The target is the Fe-S cluster assembly protein HesB from an Acidimicrobiia bacterium. The site spans several helices and their connecting loops, where many lysines and arginines surround a patch of glutamine and nonpolar side chains.

Target sequence: MPEVLPWTSSEDANRLLATSPLALMIGMLLDQQVRMEVAFHSPHALQERLGQPLDAARIAAVDGDELETIFRGPPALHRFPNAMARRTQALCQALSDQYDGDAAAIWRTAADGRELLKRLKKLPGFGDAKARIFAGIVGKRLGEGPPGWEEVAADWPSIADIAEFDQIDALRQAKARMKAEQKAAKGRR

The starting binder is a 63-residue helical miniprotein: QNEDERDERFERLMEEYDRLQEAYEEARSPEERRRIAARLREVQRRLEELGDDDGDFFFFDFN

Modelled complex:
Amino acid sequence: MPEVLPWTSSEDANRLLATSPLALMIGMLLDQQVRMEVAFHSPHALQERLGQPLDAARIAAVDGDELETIFRGPPALHRFPNAMARRTQALCQALSDQYDGDAAAIWRTAADGRELLKRLKKLPGFGDAKARIFAGIVGKRLGEGPPGWEEVAADWPSIADIAEFDQIDALRQAKARMKAEQKAAKGRR
Amino acid sequence: QNEDERDERFERLMEEYDRLQEAYEEARSPEERRRIAARLREVQRRLEELGDDDGDFFFFDFN
């Protein structure tokens, strides 16, 4: 297990991502329509606003309007803070109901990569792409991938490939190139 | 005010995306899959109009 995931400019946020499976999953949930650095910083900011360590059952139980207010800040934890507060709460409810609040159990008790992918895709907000990126995080960054995780992990550029903060700009460029190539391939048909 | 309306549009688009993604995986014919993929591409386009798509959100190629 790494001491940090160096995906933000904040050492405390980077340490939280490596030590809190829940923080890591919330960051992945938020990682859309904002810069990756913002999405992965926000779990630490959320924890500071809540005044307590992140806990799935507690977040699920917070009044929905209150959680939206917390997400709005200022500063907002996401470009779409109301929607993302609700999605974060739904994720935490699912983790509480299905894994007793222990997000790491999703991958630590999965028999293989296919089971891991299946578990992730059942979570609110985790479609096929996020689930496969997260499987890659578990295998490549955490070193905790169940047997066969390599076959389900994203095979395109993602945050799972980032071991140093200064690599994120290159990743952003690679993702832009990949999207352009996908559009060109569809145009040929 | 206007941020609340944008947030609501985002939420509706994501709910539609989630439903269409599930339908795409369960589609029983190539024609049904293509129809769903066209709708997914339209939802993706509208999401990109709402905000910077600089995160790890990556729509799978539906063809």

Its first helix lies across the target's Phe80, Ala83 and Met84, while an acidic loop after its second helix reaches the target's Asp31, Lys175 and Lys179. Each design mutates the best binder so far, called the template. All structures and effects are computed, with the predictions judged at the interface, and none is measured.

## Design 1: loop tyrosines

For D52Y+G55Y, the predicted effect is negative. Binder Asp52 only grazes the target, but the backbone of binder Gly55 hydrogen-bonds to target Val34 and Lys175. The variant cannot be placed reliably, perhaps because two rings crowd this close approach.

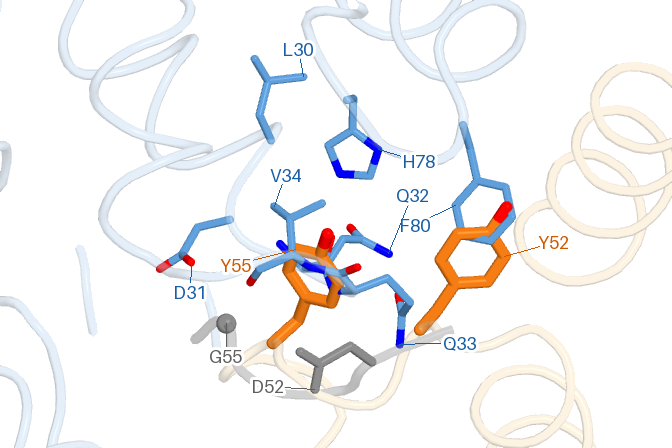
G55Y and D52Y, laid onto the template's pose near target Asp31, Gln33 and Val34, with old side chains gray, new ones orange and target residues blue. Here and below, any dashes link polar atoms that lie close in one sampled model; the description keeps to bonds found in a majority of the models.

## Design 2: acidic side chains

D54N+D56K+F57L+D61H has a negative predicted effect. The binder's three aspartates form salt bridges with target Arg172, Lys175 and Lys186, respectively, and its Phe57 rests on target Gln32. Removing so much complementary charge at once may explain why the pose is uncertain.

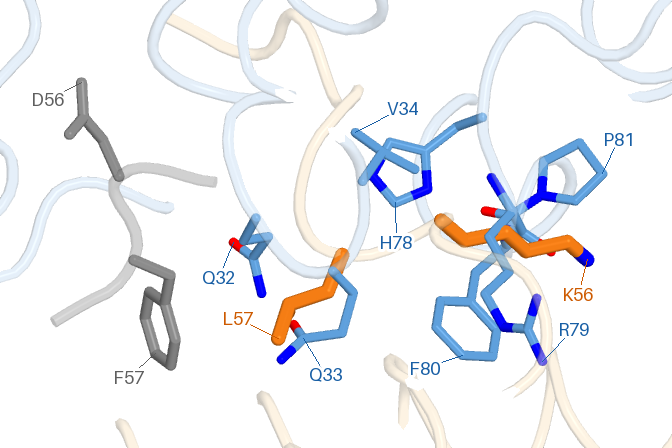
D56K and F57L, laid onto the template's pose near target Gln32, Gln33 and Phe80.

## Design 3: the loop backbone

The predicted effect of D53P+F57G is negative. Binder Asp53 pairs with target Lys179, and the backbone of binder Phe57 bonds to target Asp31. Proline restricts a backbone and glycine loosens it, so either could disturb the loop. No dependable pose emerges.

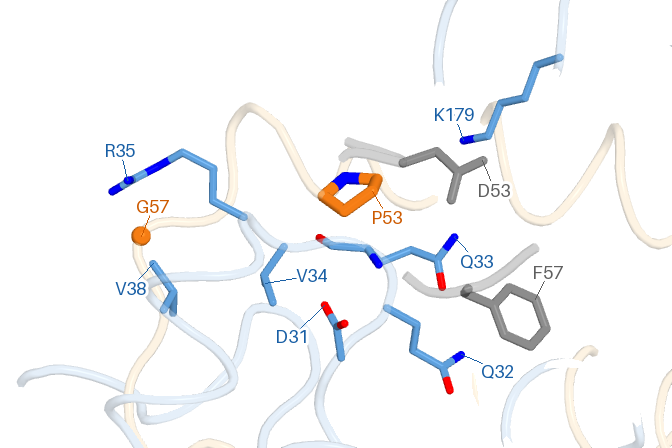
D53P and F57G, laid onto the template's pose near target Asp31, Gln32 and Lys179.

## Design 4: isoleucine and histidine

With D56I+D61H, the predicted effect is neutral, and the template stays. Binder Asp56 pairs with target Lys175 but also sits near target Asp31, a like charge, and nonpolar Met36, Ile133 and Ile159. Isoleucine might trade a salt bridge for better packing, although the pose is too doubtful to tell.

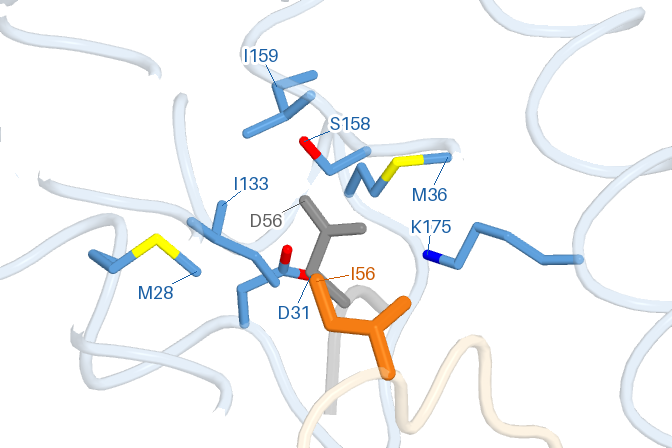
D56I beside target Asp31, Met36, Ile133 and Lys175.

## Design 5: first helix and loop

Q21D+D56P has a strongly positive predicted effect and becomes the template. Binder Gln21 hardly reaches target Asp128, whereas Asp21 lies against target Gly127 and hydrogen-bonds to the Asp128 backbone. A short carboxylate is well suited to accepting such a bond.

Binder Pro56 gives up the salt bridge to target Lys175, but removes the like charge beside target Asp31 and packs against Asp31 and Gln32. Binder Glu48 also gains a salt bridge to target Lys179. Either mutation, or both, could account for the improvement.

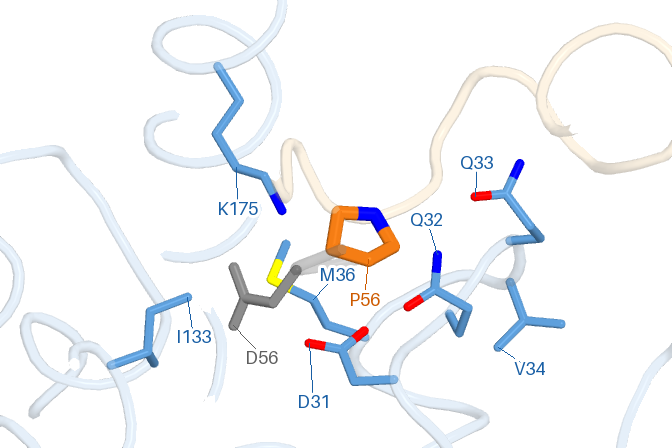
D56P beside target Asp31, Gln32 and Lys175.

## Design 6: a charge reversal

For E25K+F60L, the predicted effect is strongly negative. Binder Glu25 pairs with target Lys121, despite the nearby target Asp128, and binder Phe60 leans on target Met178. The new lysine would face another lysine and the leucine offers less surface, possible reasons for the unsettled pose.

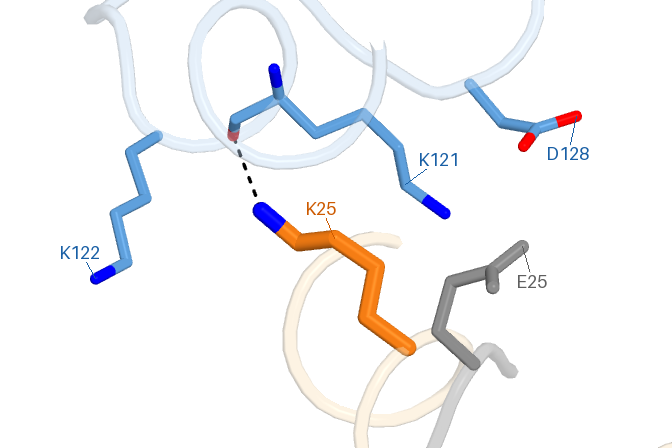
E25K beside target Lys121, Lys122 and Asp128.

## Design 7: conservative substitutions

F10Y+D18E gives a large negative predicted effect. Binder Phe10 nestles among target Gln32, Gln33, Phe80, Ala83 and Met84, while binder Asp18 pairs with target Arg87. An added hydroxyl may not fit that pocket, or a longer acid may misalign the salt bridge. The model offers no firm pose to distinguish these.

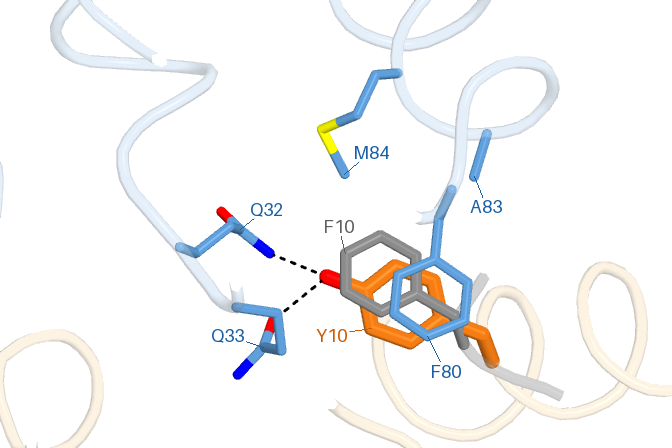
F10Y among target Gln32, Gln33, Phe80, Ala83 and Met84.

## Design 8: nonpolar for charged

The predicted effect of E11L+R41M is strongly negative, and the pose is unreliable. Methionine would relieve the like-charge contact between binder Arg41 and target Lys186. Leucine, however, cannot replace the salt bridge from binder Glu11 to target Arg86, which seems the likelier cost.

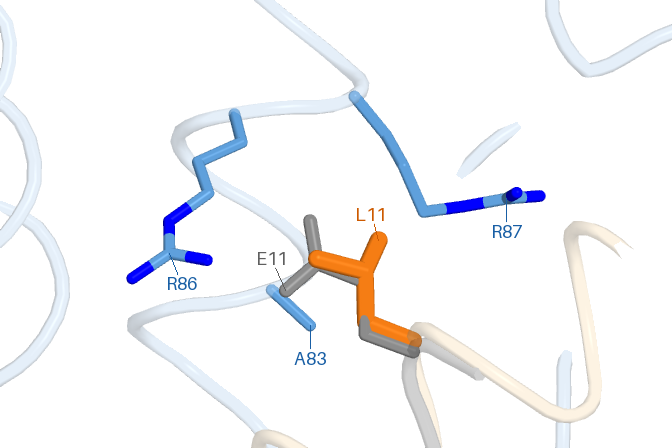
E11L beside target Ala83, Arg86 and Arg87.

## Design 9: tyrosine and methionine

With E25Y+F58M, the predicted effect is negative by a wide margin. Tyrosine removes the binder's charge opposite target Lys121, and methionine replaces the binder ring that now rests on target Gln32. Without a credible pose, neither loss can be singled out.

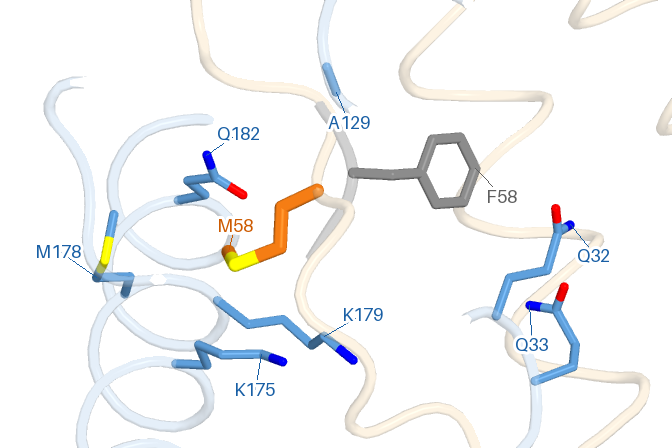
F58M near target Gln32, Ala129 and Met178.

## Design 10: arginine and methionine

E22R+F58M has a positive predicted effect, and both mutations carry forward. Binder Glu22 has no stable contact, while the longer Arg22 donates a hydrogen bond to the backbone of target Lys121. Binder Met58 only brushes target Gln32 and Ala129, and binder Asp61 regains its salt bridge to target Lys186. Since methionine is tolerated here, Tyr25 becomes the main suspect in the previous design.

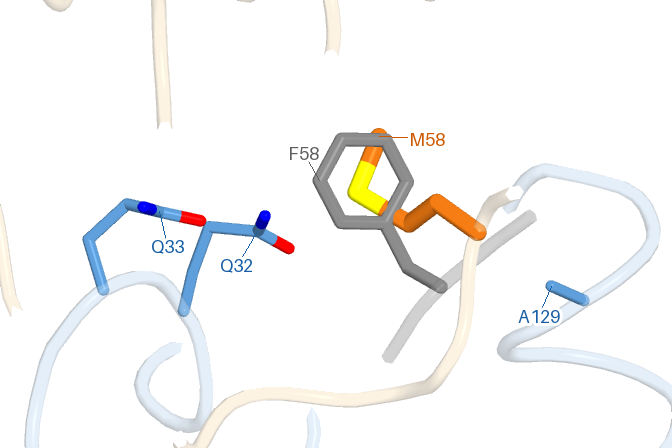
F58M beside target Gln32, Gln33 and Ala129.

## Design 11: exchanging rings and polar groups

For F10E+E25Q+D53W+F59Q, the predicted effect is large and negative, with no trustworthy pose. Binder Phe59 scarcely meets target Gln182, and binder Asp53 now simply packs against target Lys179. More probable causes are the charge placed in the Phe10 pocket and the lost salt bridge to target Lys121.

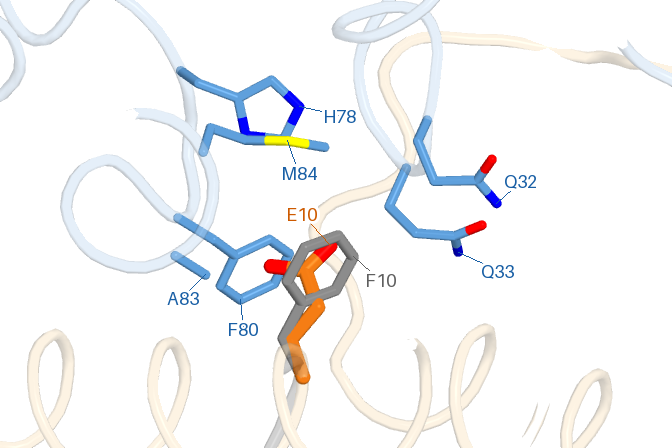
F10E, laid onto the template's pose among target Gln32, Phe80 and Met84.

## Design 12: phenylalanine and leucine

E25F+F59L has a strongly negative predicted effect and leaves the placement uncertain. Binder Phe59 has little contact to lose, which again points to binder Glu25 and its pairing with target Lys121. Lysine, tyrosine, glutamine and phenylalanine all lack that negative charge, though none is tested alone.

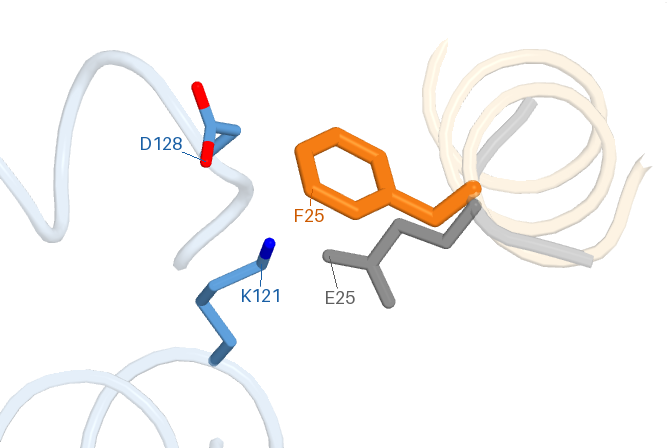
E25F, laid onto the template's pose beside target Lys121 and Asp128.

## Design 13: helix and loop together

The predicted effect of F10W+R22Q+G51H+P56L is strongly negative. Tryptophan may overfill the Phe10 pocket, and glutamine may fall short of the target's Lys121 backbone. The binder loop also exchanges Gly51, which skims target Gln33 and Arg79, and Pro56, now against target Met28, Asp31 and Lys130. The ill-defined pose cannot separate these possibilities.

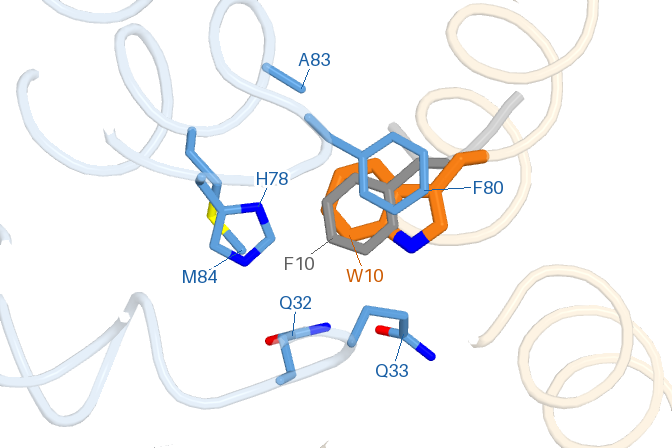
F10W among target Gln32, Phe80, Ala83 and Met84.

## Design 14: along the first helix

M14L+R22H brings a large negative predicted effect. Binder Leu14 packs against target Gln32 and Arg87, as methionine does. The shorter His22 loses the bond to the target's Lys121 backbone, and the backbone of binder Leu47 loses its bond to target Gln33. These losses may contribute, but do not clearly explain so large a drop.

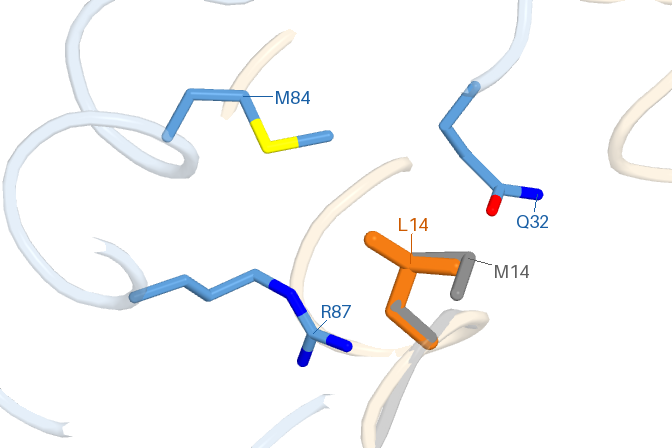
M14L beside target Gln32, Met84 and Arg87.

## Design 15: paired leucines

With D7L+G55L, the predicted effect is strongly negative, and the pose is doubtful. Binder Asp7 hydrogen-bonds to the backbone of target Asn82 and Ala83, apparently capping the start of a helix, which leucine cannot do. The second leucine may crowd the spot where the backbone of binder Gly55 bonds to target Lys175.

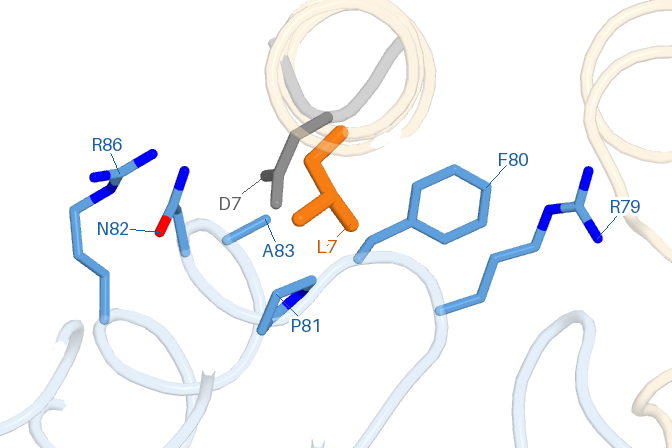
D7L, laid onto the template's pose beside target Phe80, Asn82 and Ala83.

## Design 16: glycine and lysine

D52G+F57K yields a strongly negative predicted effect. Binder Asp52 now makes backbone hydrogen bonds with target Gln33, and binder Phe57 packs against target Trp156. Glycine may loosen the loop, while lysine swaps an aromatic contact for a positive charge near a basic helix. The variant has no convincing pose in which to check this.

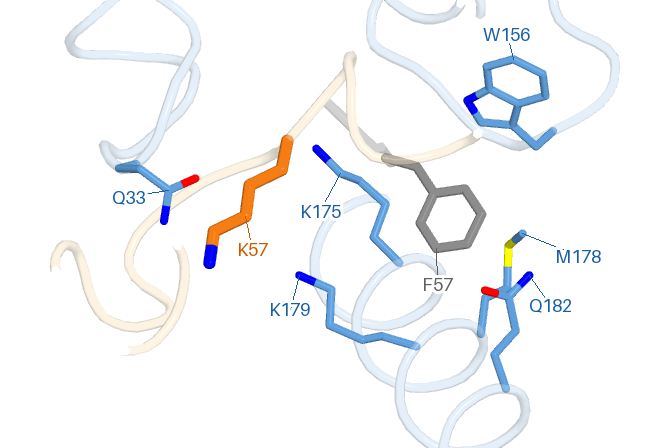
F57K, laid onto the template's pose near target Trp156, Lys175 and Lys179.

## Design 17: redistributing charge

For R6L+D53E+D54N+D61H, the predicted effect is positive, and all four mutations are kept. Binder Leu6 removes a like charge beside target Arg79 and lightly touches Arg79 and Phe80. Binder Asn54 no longer sits near the acidic target Glu37, but gives up a salt bridge to target Arg172 and hydrogen bonds to Met36 and Lys175.

Binder Glu53 and His61 lose their contacts with target Lys179 and Lys186, respectively, and the backbone bond from binder Leu50 to target Arg79 also goes. With so many contacts lost, relief of repulsion is only a tentative explanation.

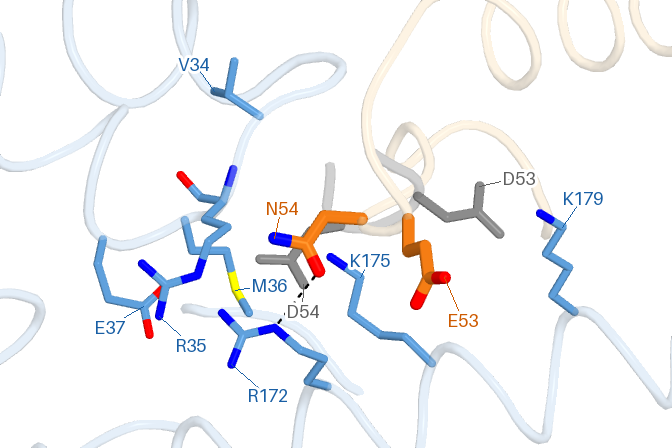
D54N and D53E near target Val34, Glu37, Arg172 and Lys179.

## What the target wants

The best design carries R6L+Q21D+E22R+D53E+D54N+D56P+F58M+D61H. Its predicted interface is confident and far better than the starting one.

Final sequence: QNEDELDERFERLMEEYDRLDRAYEEARSPEERRRIAARLREVQRRLEELGDENGPFMFFHFN

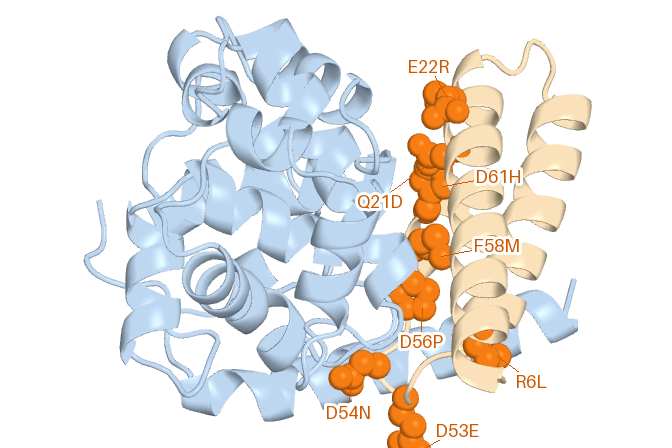
The whole final complex, with the target pale blue, the binder pale orange and side chains that differ from the start as orange spheres.

The predictions favor an interface carried mainly by the binder's first helix. Phe10 fills the pocket at target Phe80, Ala83 and Met84, with Met14 packing alongside. Short acids, binder Asp7 and Asp21, bond to the target backbone at Asn82 and Ala83, and at Asp128. Binder Glu3, Glu11, Asp18 and Glu25 pair with target Arg79, Arg86, Arg87 and Lys121, respectively.

Beyond that helix, binder Leu47 and Leu50 pack against target Gln33 and Phe80, while binder Glu48 and Phe59 meet target Lys179. Binder Arg22 and Pro56 arrive in improved designs, although neither holds a steady contact in the final model.

The predictions argue against replacing binder Phe10, even with a larger aromatic, removing the acids at binder positions 7, 11 or 25, or adding bulk at binder Gly55. The acids at binder positions 54, 56 and 61 appear dispensable. Because every mutation is tested alongside others, these preferences remain inferences.